# A two-helix minibinder on the strands of a cupin

The binder covers a largely hydrophobic stretch of β-strands, bordered by loops, on a cupin from the Bacteroidota/Chlorobiota group. It is a 72-residue minibinder that lays two helices across this surface.

Target sequence: MKNNLFERPQDLNDKFEHFLTLFPDNIESENYNDSDENKSGIQIERIISAGHITPEGRWLEQEKNEWVILIKGNADILFFDESKFLLNAGDHLFIPAGVKHRVTKTSSDPECIWLAVHFKS

Starting binder: HSSSSSSSSNLSLEEWQEEFEEEMEELPEELPEKLAEAQANGESDEVIQDLVEEFIEELQELMEKFREELNQ

Predicted structure:
Amino acid sequence: MKNNLFERPQDLNDKFEHFLTLFPDNIESENYNDSDENKSGIQIERIISAGHITPEGRWLEQEKNEWVILIKGNADILFFDESKFLLNAGDHLFIPAGVKHRVTKTSSDPECIWLAVHFKS
Amino acid sequence: HSSSSSSSSNLSLEEWQEEFEEEMEELPEELPEKLAEAQANGESDEVIQDLVEEFIEELQELMEKFREELNQ
């Protein structure tokens, strides 16, 4: 791994979210294109967010399972079943594929830094 | 819980979190504590970067095992 977890563009707005891929899900399959089976591996990305939230009335839903840990900052995540998790640095969650969720709070001072791992079932 | 009726997986969201956390216990438990402590103490970004790099290597190995168990 050769990336800086804290590096981001300086020109982002007050409420922003920025992604950096740390480990692409097809690193060992650099050979040829395949339709969609070629992306079956594990993907790791770093997320920086500051004040950004999932807009009210909208839900995130992904085809892959996600394990996420908050490296810095504090944040709230709300699941569609009304479970709510208040996260501080070191806290982590597992979000199964297809489960609807929203980020309802991200701190700005300090900015939130997340590590997210995506993988297929 | 509604998602627990799936034939390939019958765990609720909460049960998935508990099972995943139990498997994550094989990782150094001190990393989450060190991250919380680093935030409280204002540790440098370089210190945090080094901790997370080591954690990412361990995490990749754990995720491969977990993925294999899910794909039986």
């Amino acid at each position: 791994m050769k990336n800086n977890l804290f590096e981001r563009p300086q020109d982002l707005n007050d409420k922003f979210e920025h992604f950096l891929t740390l480990f692409p899900d097809n690193i060992e399959s650099e050979n040829y294109n395949d339709s969609d089976e070629n992306k079956s591996g594990i993907q790791i990305e770093r997320i920086i967010s500051a004040g950004h939230i999932t807009p009210e009335g909208r839900w995130l839903e992904q085809e892959k399972n996600e394990w996420v840990i908050l490296i810095k900052g504090n944040a709230d995540i709300l699941f569609f079943d009304e479970s709510k998790f208040l996260l501080n640095a070191g806290d982590h969650l597992f979000i199964p594929a297809g489960v609807k969720h929203r980020v309802t709070k991200t701190s700005s001072d300090p900015e939130c830094i997340w590590l997210a791992v995506h993988f297929k079932s | 819980h509604s998602s627990s009726s799936s034939s390939s997986s019958n765990l609720s969201l909460e049960e998935w979190q508990e099972e995943f956390e139990e498997e994550m216990e094989e990782l150094p438990e001190e990393l989450p504590e060190k991250l919380a402590e680093a935030q409280a103490n204002g540790e440098s970004d370089e210190v945090i970067q080094d901790l997370v790099e080591e954690f990412i290597e361990e995490l990749q190995e754990l995720m491969e095992k977990f993925r294999e168990e899910l794909n039986q």

Nothing here is measured in the lab: every structure is computed, and every effect is a prediction. Each step mutates the current lead, the best binder so far, and is compared with it. When mutations arrive together, their individual roles can only be inferred.

## The starting contacts of both helices

Step 1 makes Q49N/F55L/E64K in helix 2, and the predicted effect is negative. In the lead, Gln49 hydrogen-bonds to the target backbone at Asn3 and Leu5, Phe55 rests on target Trp67 and Leu115, and Glu64 touches target Ile42. The variant cannot be placed reliably, but losing the ring at 55 plausibly leaves hydrophobic surface uncovered.

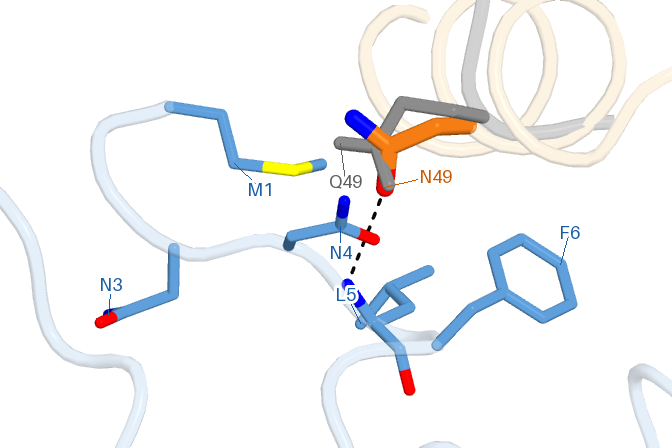
Q49N near target Asn3, Leu5 and Phe6, with the old side chain gray, the new one orange and target residues blue. Each close-up shows one of several predicted models, with close polar atoms joined by dashes; a bond that most other predictions lack is treated as absent in the text.

Step 2, L13R/L35Y/E64I/R67Q, is predicted to be damaging, and its position on the target is uncertain. Arginine brings charge where Leu13 meets target Phe79 and Pro96. Tyrosine may be too bulky where Leu35 fits against target Ile69, Ile71 and Gly90. Arg67 only grazes the target to begin with.

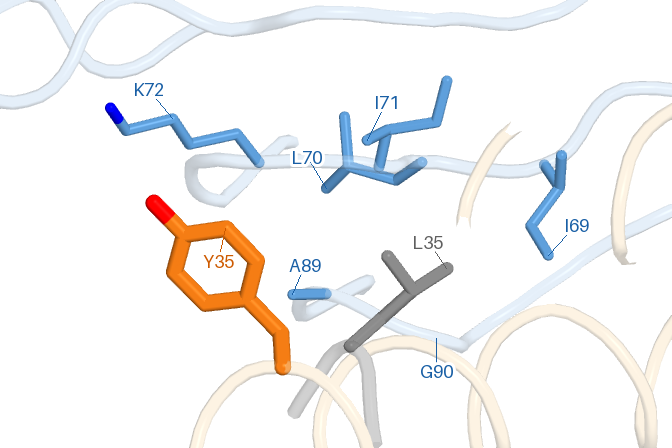
L35Y, overlaid on the earlier pose, near target Ile69, Ile71 and Gly90.

With Q17L/F20M/E21K/I56T in step 3, predicted affinity is lower and no dependable pose emerges. Leucine cannot repeat Gln17's hydrogen bond to the backbone of target Phe94. Methionine removes Phe20's ring from target Trp67 and Phe94, and threonine offers target Leu115 less hydrophobic surface than Ile56 does.

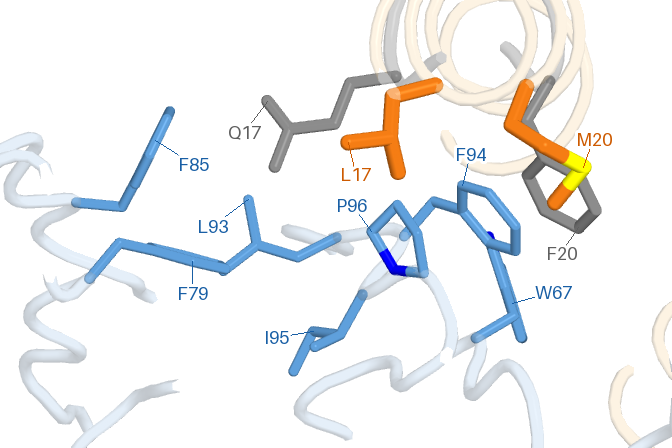
Q17L and F20M, overlaid on the earlier pose, near target Trp67 and Phe94.

Step 4 tries L35M/F66L. The predicted effect is negative, again without a trustworthy pose. Both mutations keep hydrophobic character, so shape may matter, either at Leu35 beside target Ile69 and Ile71 or at Phe66 against target Phe94 and Phe119.

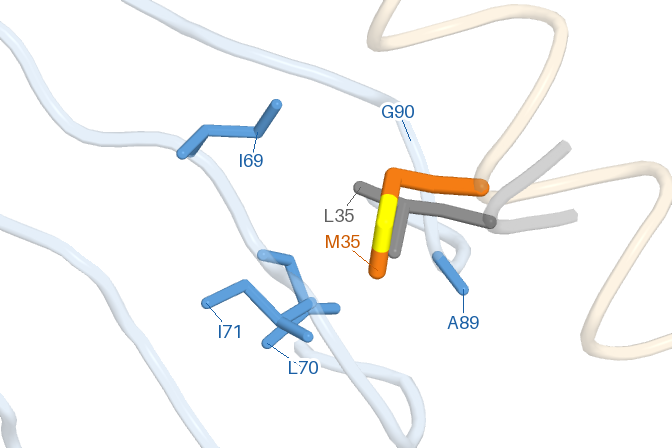
L35M near target Ile69, Ile71 and Gly90.

In step 5, Q39H/D45W/R67E is predicted to be damaging, and the model cannot settle on a placement. Tryptophan gives up Asp45's salt bridge to target Lys72, a plausible cost. Histidine may also miss Gln39's hydrogen bond to the backbone of target Gly73.

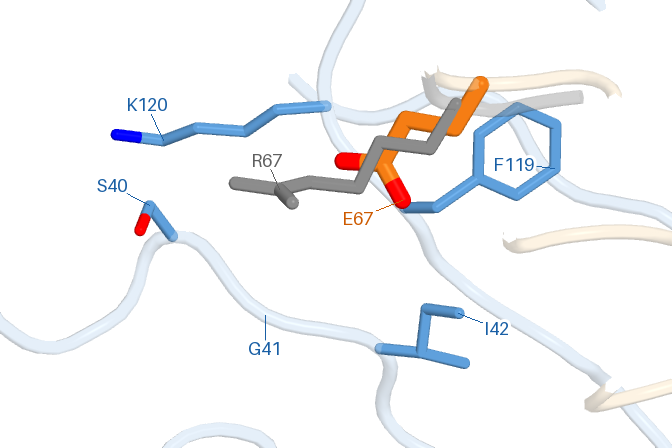
R67E, overlaid on the earlier pose, near target Ser40, Ile42 and Lys120.

Predicted affinity is lower for Q49A/V52F/F55L in step 6. The pose is unresolved, but phenylalanine could crowd the spot where Val52 meets target Leu5 and Ile71, and the ring at 55 is lost again. The starting design remains the lead.

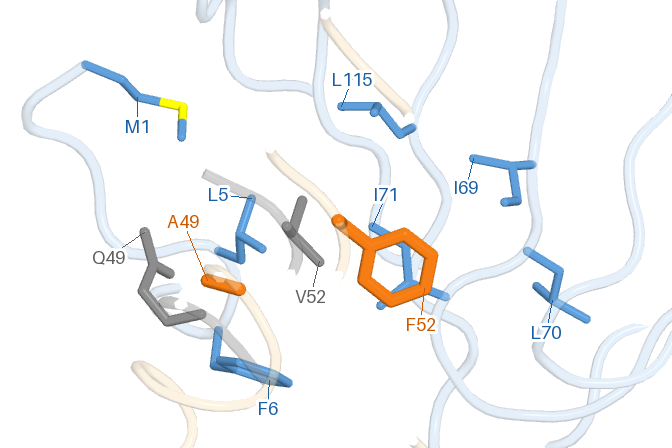
V52F and Q49A, overlaid on the earlier pose, near target Leu5, Phe6 and Ile71.

## Helix 1 and the surface around target Gly90

Step 7 introduces Q17Y/P32S, and the predicted effect is positive. Pro32 only rests on target Gly90, whereas Ser32 hydrogen-bonds to its backbone. The binder also shifts: residue 17 leaves target Phe94 for Ile42 and Lys120, Phe20 gains target Ile42 and Val117, and Trp16 lets go of target Phe94 and Pro96. This becomes the current lead.

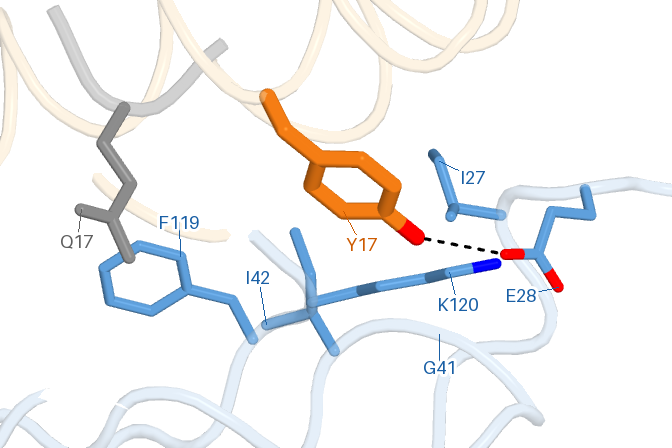
Q17Y, with the old binder overlaid on the new pose, near target Ile42 and Lys120.

For L35V/A36K/Q39Y in step 8, predicted affinity is much higher. Ala36 has no lasting contact, but Lys36 lies along target Gly90 and forms a salt bridge with Asp91. Tyr39 keeps the contact with target Ala89 and adds both packing and a backbone hydrogen bond at Ile71. Val35 retreats from target Ile69 and Ile71 to touch just Gly90, perhaps making room for the tyrosine. All three are carried forward.

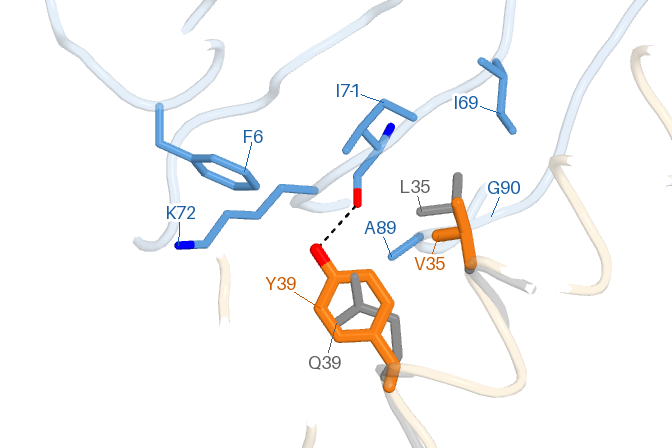
Q39Y and L35V near target Ile71, Ala89 and Gly90.

Step 9, S32N/V35I/K36N/V52Y, is predicted to be severely damaging and yields no credible pose. Neutral asparagine cannot keep Lys36's salt bridge to target Asp91. The other three side chains all grow, two beside target Gly90 and one among target Leu5, Ile71 and Leu115, so crowding may contribute.

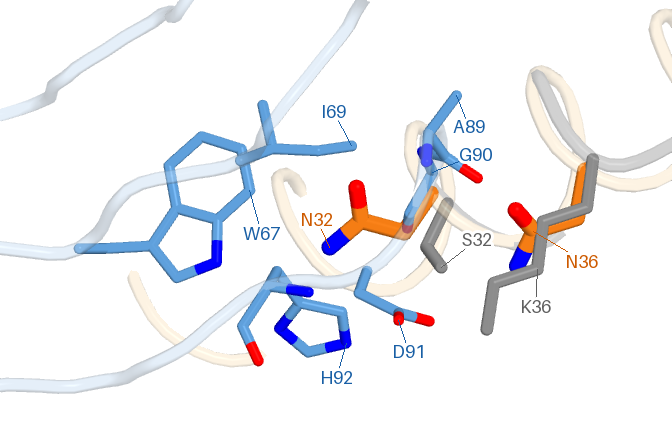
S32N and K36N, overlaid on the earlier pose, near target Gly90, Asp91 and His92.

Step 10 makes P28E/I48W, with a strongly negative predicted effect and an uncertain pose. Glutamate puts a charge where Pro28 touches target Trp67, and tryptophan may overfill Ile48's place against target Phe6. The lead stays unchanged.

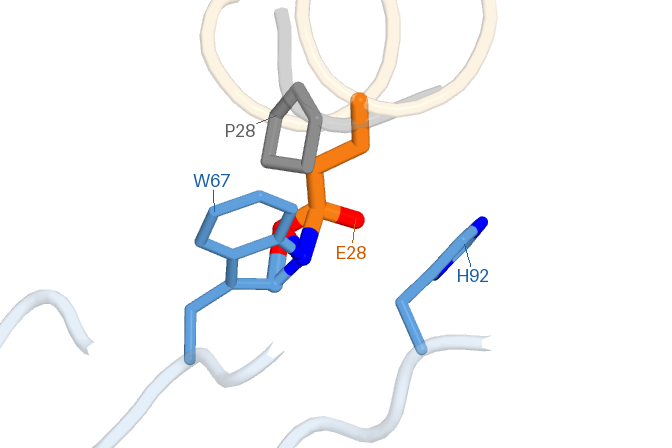
P28E near target Trp67 and His92.

## The strands bearing target Trp67 and Phe119

Y17E/M24F/Q49A/K65E, in step 11, is predicted to be advantageous and becomes the current lead. Phe24 takes over methionine's place on target Trp67 and Val117, where a rigid ring may pack better. Ala49 gives up glutamine's backbone hydrogen bonds but sits on target Leu5 and Phe6, which suggests that Q49A is not the main problem in step 6. Glu17 loses the tyrosine's hydrogen bond to target Ser40 and stays against Lys120. Residue 65 has no stable contact either way.

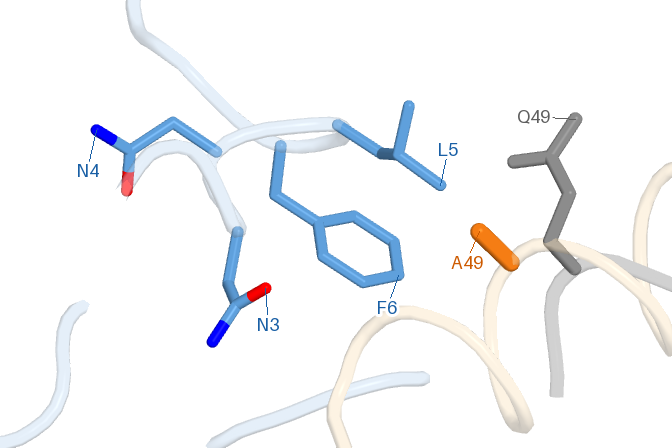
Q49A near target Asn3, Leu5 and Phe6.

Step 12 brings E21R/F24L/E46D, and predicted affinity is lower. Leu24 touches target Phe119 but leaves Trp67 and Val117, consistent with a ring suiting that patch. Arg21 loses glutamate's contact with target Phe119, while residue 46 is peripheral in both forms.

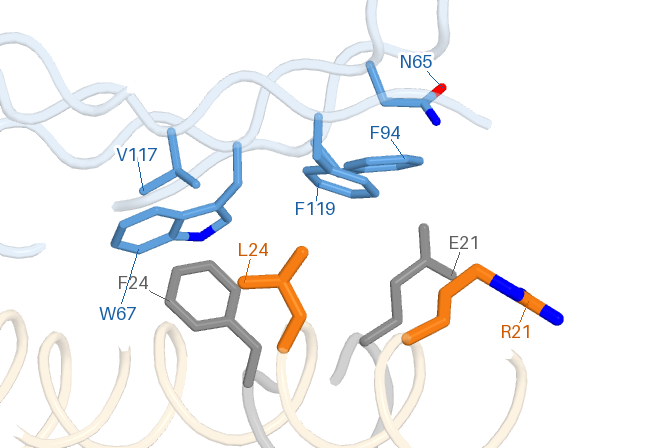
F24L and E21R near target Trp67, Val117 and Phe119.

The predicted effect of E17I/K36E/F55I/F66M in step 13 is strongly negative. Glu36 faces target Asp91 with a like charge, turning a salt bridge into likely repulsion. Ile55 loses the ring's hold on target Trp67 and Leu115. The binder shifts, and residues 17 and 66 make little or no contact.

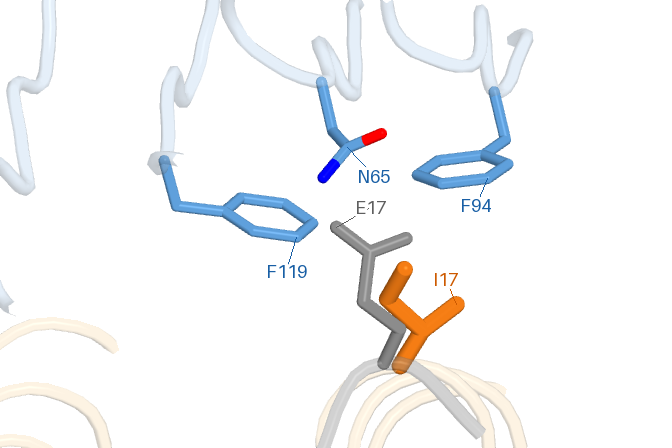
E17I, with the old binder overlaid on the new pose, near target Asn65, Phe94 and Phe119.

Step 14, E17R/I56F, is predicted to be damaging. Arg17 moves from target Lys120 to Ser121. Phe56 extends beyond target Ile44 to Phe19 and Leu115, but Val52 loses target Ile71 and Leu115, so the larger ring may gain contacts at its neighbor's expense. The lead from step 11 stands.

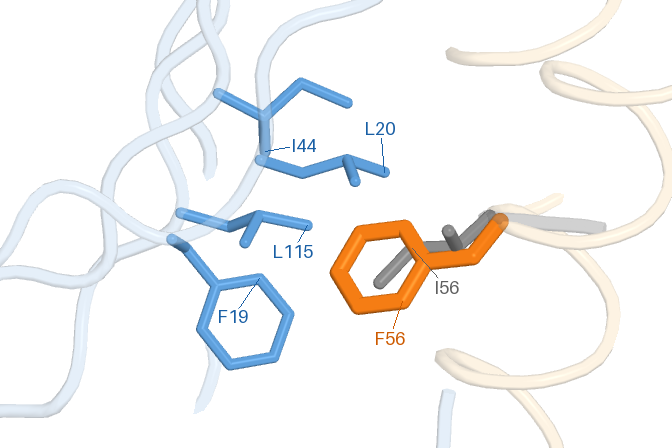
I56F near target Phe19, Ile44 and Leu115.

## Helix 2 and the rim of the site

With P28G/D45E/Q60L in step 15, predicted affinity is higher. Glu45 preserves both the salt bridge to target Lys72 and the packing on Phe6. Residue 60 moves from target Leu20 and Leu22 to Phe23, a natural partner for leucine. Gly28 only brushes target Trp67, and the binder shifts, with Glu21 leaving target Phe119. This variant is the new lead.

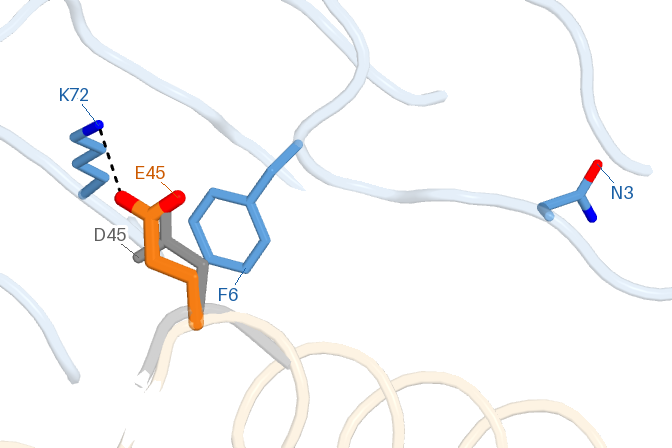
D45E near target Asn3, Phe6 and Lys72.

Step 16, E21M/F66Y, is predicted to be tolerated, with essentially no change, and is not kept. Met21 gains target Phe94 and Phe119, while residue 66 stays off the target. The contacts do not explain why the added packing brings no benefit.

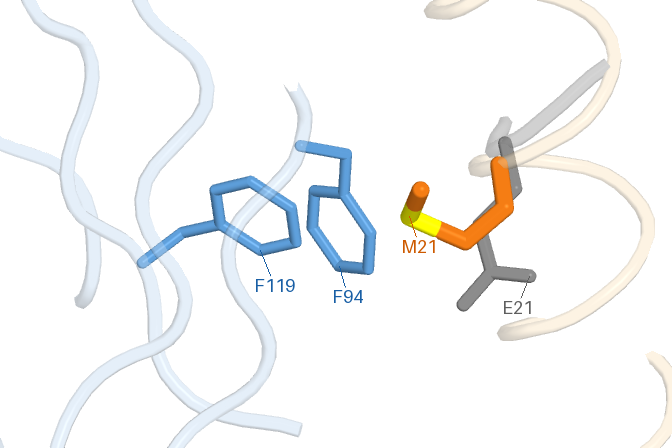
E21M near target Phe94 and Phe119.

Step 17 makes E53Q/M63H/R67V/E68R, and the predicted effect is positive, so all four are kept. His63 retains methionine's packing on target Ile42 and adds a hydrogen bond to the backbone of Ser40, while Leu60 gains target Ile44. These changes probably matter most, since Val67 only skims target Ser40 and residues 53 and 68 make no steady contact.

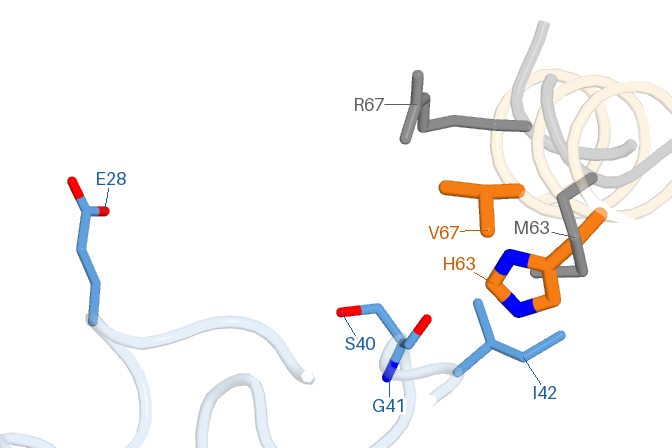
M63H and R67V near target Ser40, Gly41 and Ile42.

## The whole interface

The design from step 17 is the best overall, with a confidently modelled interface and much higher predicted affinity than the start.

Final binder: HSSSSSSSSNLSLEEWEEEFEEEFEELGEELSEKVKEAYANGESEEVIADLVQEFIEELLELHEEFVRELNQ

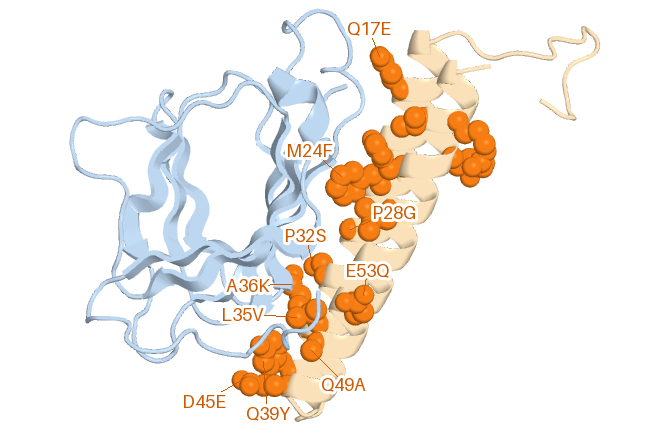
The final complex, with the target pale blue, the binder pale orange and side chains that differ from the start as orange spheres.

The predictions favor an aromatic center: binder Phe24 and Phe55 on target Trp67, with Phe20 on target Phe119. Along helix 2, they favor aliphatic side chains at 48, 49, 52, 56, 59 and 60, covering target Leu5, Phe6, Phe23, Ile42, Ile44, Ile71, Leu115 and Val117.

Around this core, they favor complementary charges: lysine at 36 for target Asp91, and an acid at 45 for target Lys72. Binder Ser32, Tyr39 and His63 hydrogen-bond to the target backbone at Gly90, Ile71 and Ser40, respectively, and a compact valine at 35 fits beside target Gly90.

The predictions argue against an acid at 36, aliphatic replacements for the rings at 24 and 55, and bulky aromatics at 45, 48, 52 or 56. Each of these appears only alongside other mutations, so the preferences remain inferences.